Mutational analysis of a nanobody directed at RNA 2',3'-cyclic phosphodiesterase

The target is RNA 2',3'-cyclic phosphodiesterase from Actinomycetota: MTRAFISVPLPEMIRANLLELDRTQQGISWSPPGQWHITLQFFEDVDIKKVKELLLGMKAQGAVATIGPRVTRLGEEVLVVPVNGLSRLAEQVRSTMSPQSSGVSLPYVGHITLGRIKKIINADLEGVRIEGSFQVTELLLVESRGTPNGYSHSVVGSQRLV

The starting nanobody, numbered sequentially along its chain, is: QVQLQESGGGLVQPGGSLRLSCAASGFTFRYYIMSWVRQAPGEGREWVSTILNPSGITYYADSVKGRFTIARDNVKNTLYLLMDSLKSDDTAVYYCARRDAKSQNLAYWGQGTQVTVSS

A model of the two together, with the target as the first chain:
Amino acid sequence: MTRAFISVPLPEMIRANLLELDRTQQGISWSPPGQWHITLQFFEDVDIKKVKELLLGMKAQGAVATIGPRVTRLGEEVLVVPVNGLSRLAEQVRSTMSPQSSGVSLPYVGHITLGRIKKIINADLEGVRIEGSFQVTELLLVESRGTPNGYSHSVVGSQRLV
Amino acid sequence: QVQLQESGGGLVQPGGSLRLSCAASGFTFRYYIMSWVRQAPGEGREWVSTILNPSGITYYADSVKGRFTIARDNVKNTLYLLMDSLKSDDTAVYYCARRDAKSQNLAYWGQGTQVTVSS
Repeated sequence: MTRAFISVPLPEMIRANLLELDRTQQGISWSPPGQWHITLQFFEDVDIKKVKELLLGMKAQGAVATIGPRVTRLGEEVLVVPVNGLSRLAEQVRSTMSPQSSGVSLPYVGHITLGRIKKIINADLEGVRIEGSFQVTELLLVESRGTPNGYSHSVVGSQRLV
Repeated sequence: QVQLQESGGGLVQPGGSLRLSCAASGFTFRYYIMSWVRQAPGEGREWVSTILNPSGITYYADSVKGRFTIARDNVKNTLYLLMDSLKSDDTAVYYCARRDAKSQNLAYWGQGTQVTVSS
């Protein structure tokens, strides 16, 4: 039983832009900067060896990811940076990992999670400008494990894109 | 309590236009991605369009692209679907739906409004 996800890692320049955001506000549980990523596909409980084999056999073209233009909310509790440009790549990952599908087909909506709001706050980052774009050239398979202080992430596979 | 109430459906001739509205209450509307979904008689539900929060990028099913426009008013807590160049294949019950923040599935639905395109 393994919690895992297919991830787009952030290049150093994008990480540096995110580090300039003011994360001193109390009442927000901030995601560690080392864990910032863009999820293409999440798995609650998966055979990670099978997912790794599927990832390594996948051929996909790279994409341009565009972040921003502003920090926003995703529901009541989560602050994110929106990400555009990954819909086609996310669909290729989904179809590779789950070739049969049923029900309503929804568009992929990408984001980078910055933190979770735990208390009422008088100033948050919603609306703060944050922008950037980069070529996606690599996908990671990341195993996620719960710890007392959050989640521990371990890269267990990778695949280059063309 | 999350509530979504659609309105604006009706009978229209092919090539006509309609504007659907969805009044939202019980949650902070501007924090949520919103969608329109439709269901034709005897068929499953079909995704139509999605608009990102708070106001942003729009997505359309290929079957409606160029003809339908999704919009939101975060002051009035209202989602809209402007439908132009309507075809008989657009006949369906149209539902307003809120995407769940955790699962990213459509978890909350309105009761629907009937759109009928007939000559």

All structures and outcomes described here come from computation, not experiment.

(1) R30H/I57N/R99F alters the starting design, in which Arg30 forms a salt bridge with target Glu126, Ile57 grazes target Asn84, and Arg99 contacts target Leu106 and hydrogen-bonds to the Pro107 backbone. Were the binder to take on these mutations, the predicted result would be a large loss of binding. Phe99 retains the leucine contact, but the hydrogen bond and salt bridge disappear. The lost charge pair probably contributes, and the starting design remains the current lead.

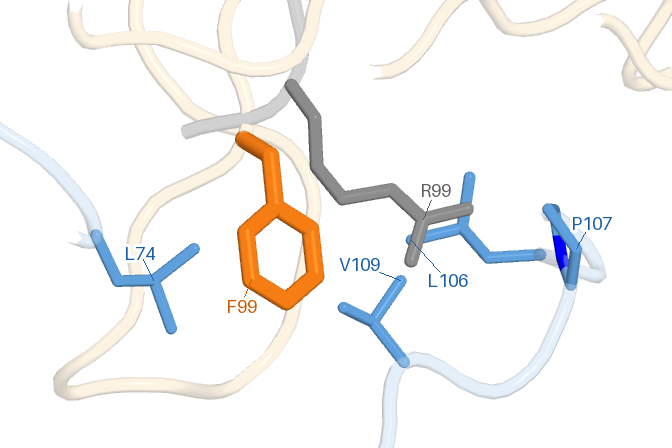
R99F, with the old side chain gray, the new one orange, and target Leu74, Leu106, Pro107 and Val109 blue. The close-ups each come from a single predicted structure, whose polar contacts are dashed; the description keeps to bonds found in a majority of the models.

(2) T28Y/Y31E/A101F replaces binder Thr28, hydrogen-bonded to target Glu76; Tyr31, lying along target Arg73, Gly75 and Glu76; and Ala101, touching target Leu74. Introducing these mutations gives a steep decline in predicted binding. The mutant cannot be placed reliably on the target, so contacts offer no explanation.

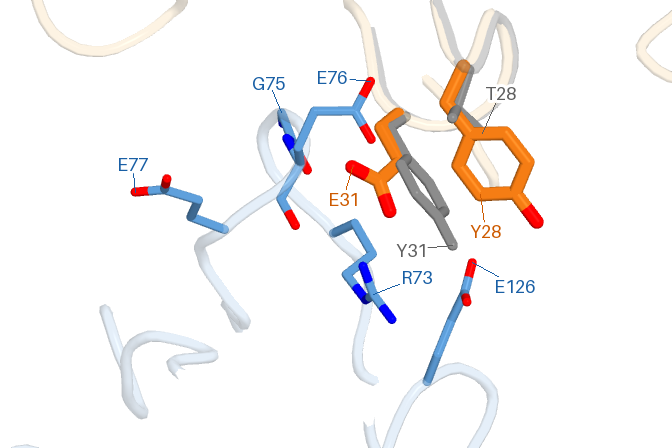
Y31E and T28Y, overlaid on the earlier pose, near target Arg73, Gly75, Glu76 and Glu126.

(3) T50L/L52I/Y59S changes CDR2, where Thr50 and Tyr59 meet target Pro107 and Leu52 meets target Val109. This mutant is expected to bind far less tightly than the current lead. Leu50 and Ile52 preserve their contacts, but Ser59 makes none, and binder Asn53 loses its hydrogen bond to the target Arg73 backbone. Serine is probably too small to replace a ring against proline.

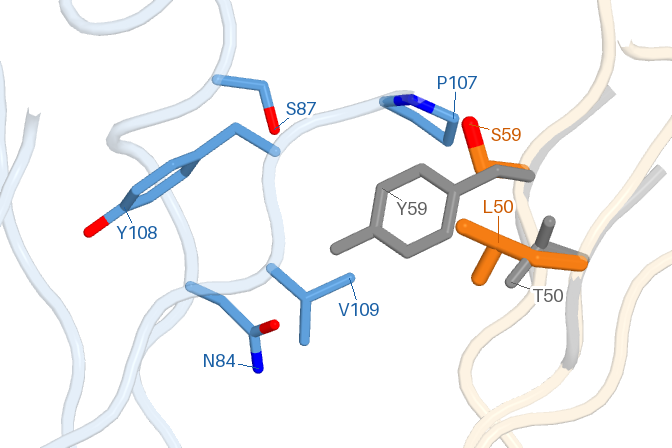
T50L and Y59S near target Pro107, Tyr108 and Val109.

(4) Y32L/I33P/T50Y substitutes binder Tyr32, resting on target Gly75 and Glu76; Ile33, on target Leu74 and Val109; and Thr50, on target Pro107. The mutant shows greatly reduced binding in the model. No dependable complex emerges; proline may distort CDR1, although its effect is not isolated.

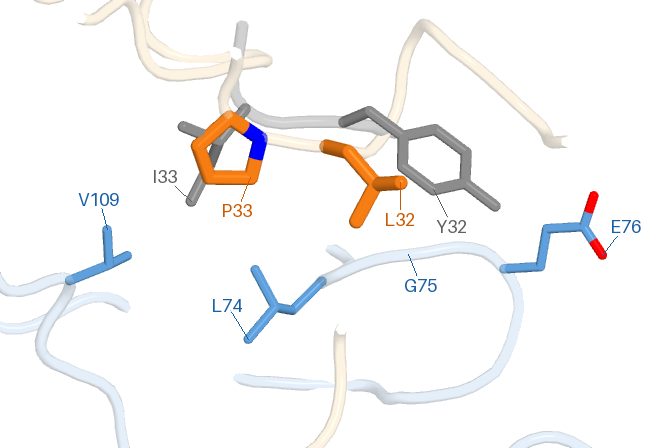
Y32L and I33P with target Leu74, Gly75, Glu76 and Val109.

(5) Y31E/I33L/L52R exchanges binder Tyr31, which hydrogen-bonds to target Arg73, and Ile33 and Leu52, which share target Val109. Per the model, binding moves sharply downward. Glu31 lies near the like charge of target Glu126, and Leu33 loses target Leu74. Arg52 gains hydrogen bonds to the target backbone, but repulsion and poorer packing, including at target Pro107, plausibly outweigh them.

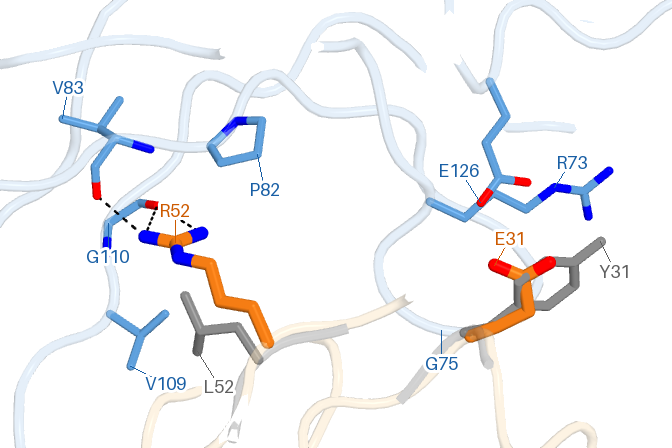
Y31E and L52R beside target Arg73, Pro82, Val109 and Glu126.

(6) Y32K/Y59W/Q104L affects binder Tyr32, against target Gly75 and Glu76; Tyr59, against target Pro107; and Gln104, which skims target Leu74 and Leu106. Were the binder to adopt this set, the computed result would be a large loss of binding. Its placement is too uncertain to reveal which mutation is responsible.

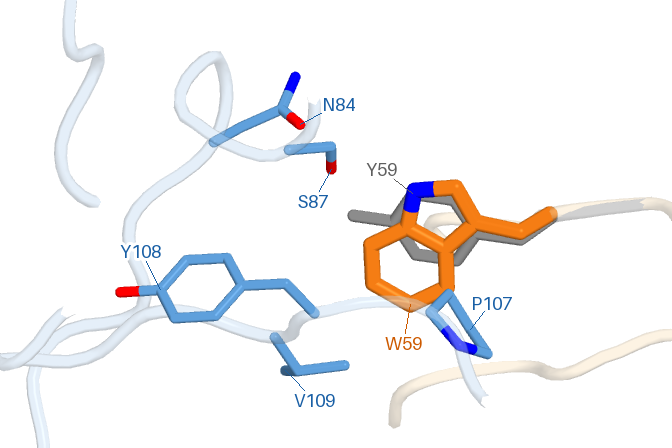
Y59W, overlaid on the earlier pose, near target Pro107, Tyr108 and Val109.

(7) Y32H/T50W/R99W replaces binder Tyr32, beside target Gly75 and Glu76, and Thr50 and Arg99, both at target Pro107. Introducing it produces a severe decline in predicted binding. His32 hydrogen-bonds to target Glu76 and the tryptophans reach target Val109, yet binder Thr28, Trp47 and Leu52 each give up an interaction. Together, the bulky rings may displace their neighbours.

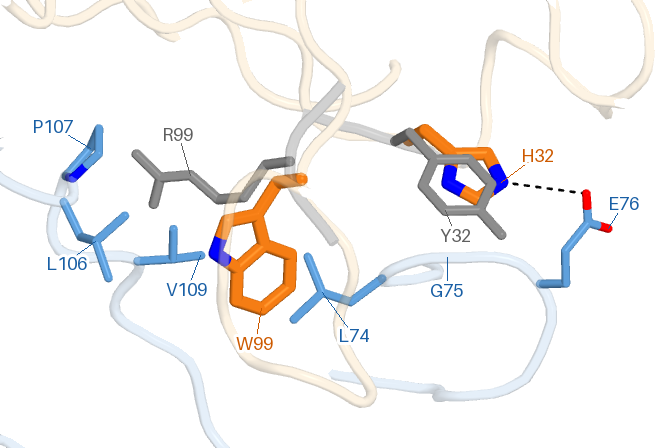
R99W and Y32H with target Leu74, Gly75, Glu76 and Val109.

(8) T28S/I33V/I57T shortens binder Thr28, bonded to target Glu76; Ile33, spanning target Leu74 and Val109; and Ile57, just reaching target Asn84. The mutant is predicted to bind much less tightly than the current lead. Ser28 preserves the hydrogen bonding, but Val33 only brushes target Leu74, and binder Asn53 loses its backbone partner. Valine may be too short for this hydrophobic patch.

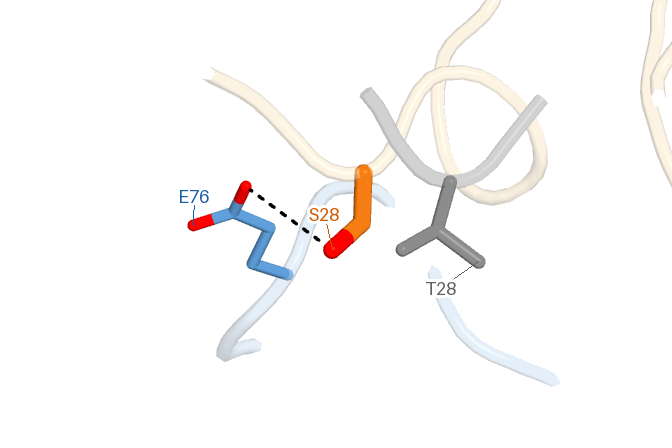
T28S beside target Glu76.

(9) I33T/L52D/N105D changes binder Ile33 and Leu52, both on target Val109, and Asn105, at the edge of target Leu106. The mutant shows reduced computed binding. Thr33 has no stable contact, while Asp52 and Asp105 keep their predecessors' partners. Polar groups probably cover the target's valine poorly.

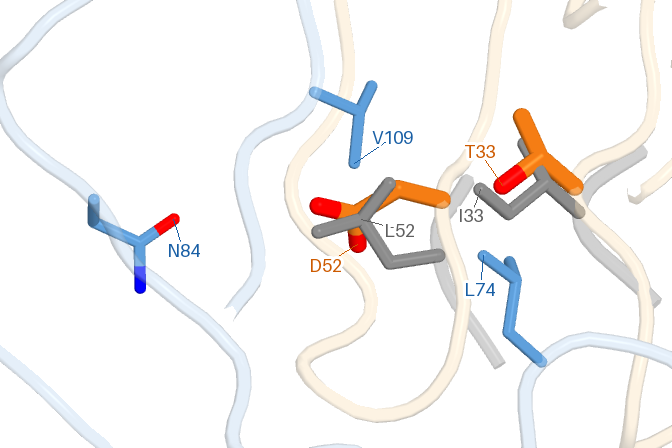
L52D and I33T near target Leu74, Asn84 and Val109.

(10) I33P/L52H/Y59T replaces the binder side chains that cover target Leu74 and Val109 (Ile33), Val109 (Leu52) and Pro107 (Tyr59). Relative to the current lead, modelled binding moves far downward. No trustworthy arrangement is found, so loss of hydrophobic cover is only a conjecture.

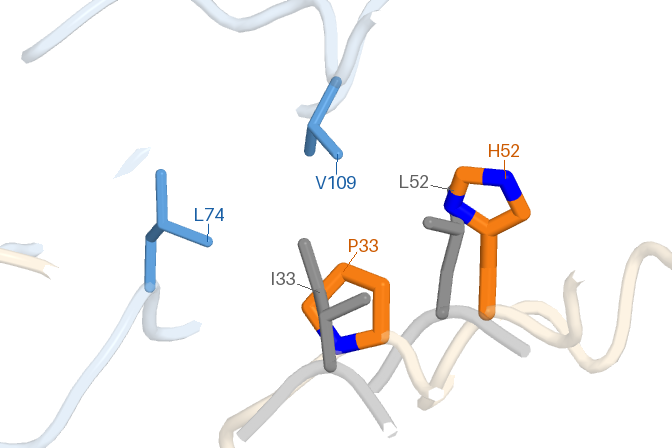
I33P and L52H with target Leu74 and Val109.

(11) T50N/R99F/N105Y alters binder Thr50 and Arg99, which engage target Pro107, and Asn105, which grazes target Leu106. Were these mutations adopted, the expected result would be a major loss of binding. The model settles on no convincing complex, leaving the cause unresolved.

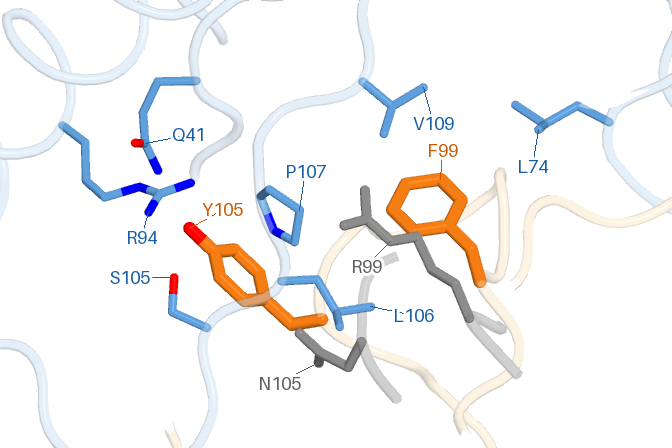
R99F and N105Y near target Leu74, Leu106, Pro107 and Val109.

(12) P54Y/I57T/R99W substitutes binder Pro54 and Ile57, in marginal contact with target Thr72 and Asn84 respectively, and Arg99, at target Leu106 and Pro107. Introducing them gives an improvement in predicted binding, and this mutant becomes the current lead. Tyr54 rests against target Thr72 and Pro82, and Trp99 against target Leu74 and Val109, while Thr57 has no lasting contact. The added aromatic packing probably outweighs the loss of the arginine's hydrogen bond and of binder Leu52's contact, though neither ring can be credited alone.

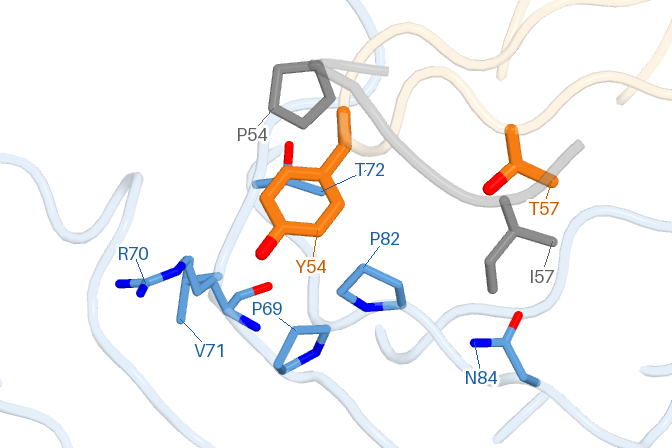
P54Y and I57T beside target Thr72, Pro82 and Asn84.

(13) Y32R/N53D/Y54D places charges at binder Tyr32, now hydrogen-bonded to target Glu76; Asn53, bonded to the target Arg73 backbone; and Tyr54, on target Thr72 and Pro82. The mutant is expected to bind far less tightly than the current lead. Its position on the target is indeterminate, though charged groups may be poor substitutes for the aromatic surfaces.

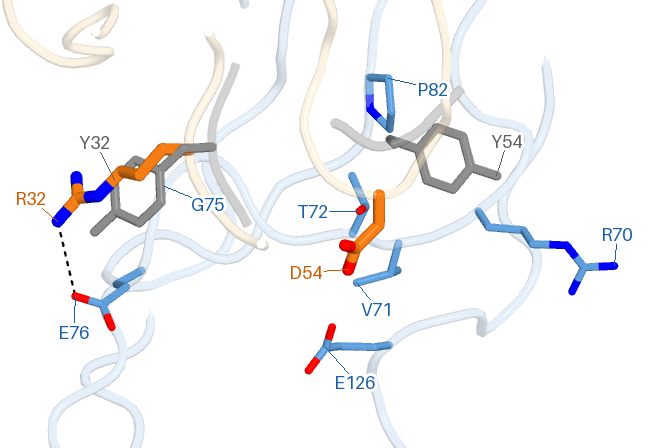
Y32R and Y54D with target Thr72, Gly75, Glu76 and Pro82.

(14) I33T/Y54W/S55D changes binder Ile33, on target Leu74 and Val109; Tyr54, on target Thr72 and Pro82; and Ser55, which lacks a stable partner. The mutant shows reduced predicted binding and is not retained. Trp54 extends to target Leu74, Val80 and Val109, but Thr33 scarcely reaches Leu74. The broader ring apparently fails to compensate for the lost isoleucine.

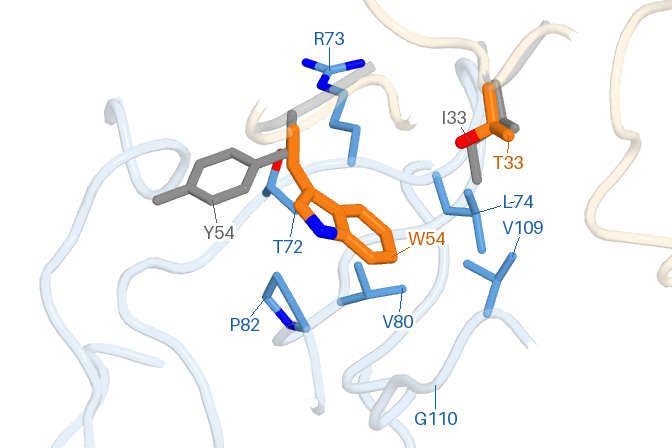
Y54W and I33T near target Thr72, Leu74, Val80, Pro82 and Val109.

(15) Y31N/I33F/T50W replaces binder Tyr31, along target Arg73, Gly75 and Glu76; Ile33, on target Leu74 and Val109; and Thr50, on target Pro107. Per the model, binding moves steeply downward. Crowding by the larger rings is conceivable, but there is no reliable structure to confirm it.

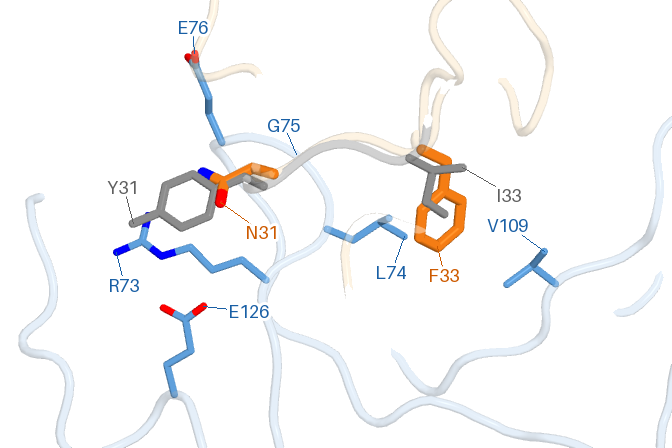
Y31N and I33F with target Arg73, Leu74, Gly75 and Val109.

(16) S55D/K102E/Q104M alters binder Ser55 and Lys102, neither in steady contact, and Gln104, which now skims target Thr39 and His111. Were the binder to take on these mutations, the predicted result would be an improvement in binding, so all three enter the current lead. Glu102 forms a salt bridge with target Arg116, and Met104 lies against target Leu74, Val109 and His111. Binder Leu52 regains target Val109, Trp99 adds target Leu106 and Pro107, and Asp55 remains unengaged. Charge complementarity and hydrophobic packing probably share the credit.

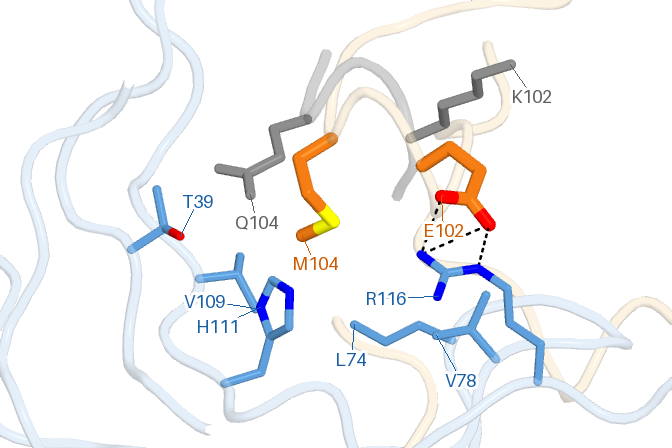
Q104M and K102E beside target Leu74, Val109, His111 and Arg116.

(17) R30G/Y32L/Y59F exchanges binder Arg30, paired with target Glu126; Tyr32, on target Gly75 and Glu76; and Tyr59, on target Pro107. Introducing this set brings a large decline in computed binding. Phe59 keeps its contact, but the salt bridge vanishes, Leu32 hardly meets the target, and binder Ile33 loses target Val109. These CDR1 losses probably dominate, although binder Tyr31 now hydrogen-bonds to target Glu126.

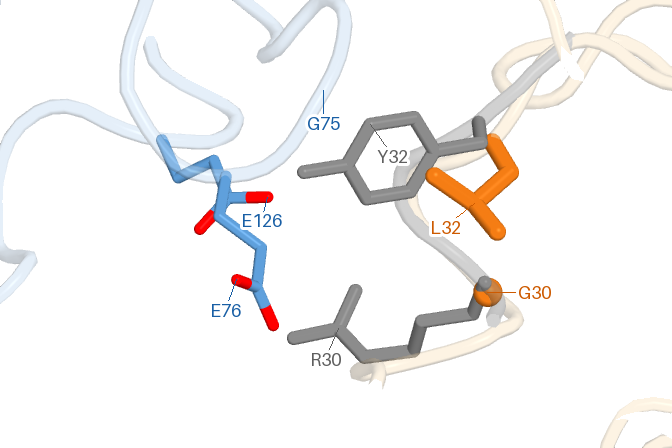
Y32L and R30G near target Gly75, Glu76 and Glu126.

(18) L52F/Y54E/Y59I substitutes binder Leu52, on target Val109; Tyr54, on target Thr72, Leu74 and Pro82; and Tyr59, on target Pro107. The mutant is predicted to bind much less tightly than the current lead. Phe52 and Ile59 keep their partners, but Glu54 retains only target Thr72, and binder Thr50 and Trp99 leave target Pro107. A carboxylate probably suits the largely nonpolar site of Tyr54 poorly.

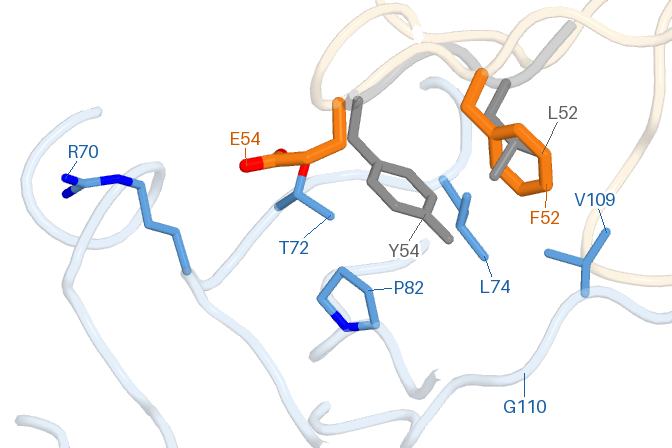
Y54E and L52F with target Thr72, Leu74, Pro82 and Val109.

The best design overall is mutant 16, which carries P54Y/S55D/I57T/R99W/K102E/Q104M and is predicted to bind far better than the starting nanobody: QVQLQESGGGLVQPGGSLRLSCAASGFTFRYYIMSWVRQAPGEGREWVSTILNYDGTTYYADSVKGRFTIARDNVKNTLYLLMDSLKSDDTAVYYCARWDAESMNLAYWGQGTQVTVSS

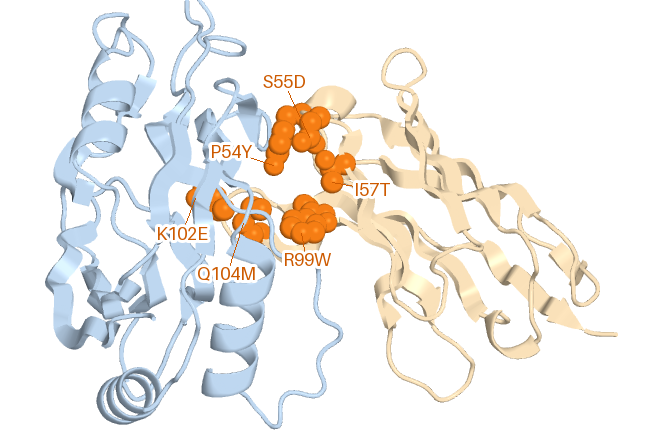
The final complex, with the target pale blue, the binder pale orange, and side chains that differ from the start as orange spheres.

The predictions favor a binder that covers the target's hydrophobic surface at Leu74, Pro82, Leu106, Pro107 and Val109. On the binder, this means aliphatic side chains at Ile33 and Leu52, aromatic ones at Trp47, Tyr54, Tyr59 and Trp99, and a flexible nonpolar one at Met104. Around this core, they favor binder Tyr31 and Tyr32 against target Gly75 and Glu76, and hydrogen bonds from binder Thr28 to target Glu76 and from binder Asn53 to the target Arg73 backbone. Opposite charges complete the interface, with binder Arg30 facing target Glu126 and binder Glu102 facing target Arg116.

Both predicted gains come from sets that leave CDR1 intact and mostly change residues with little previous contact. The predictions disfavor sets that replace binder Ile33 or Tyr32, remove Arg30, enlarge Thr50, or put an acidic side chain at binder position 31, 52 or 54. Because every mutant combines several mutations, these preferences for individual positions remain inferences.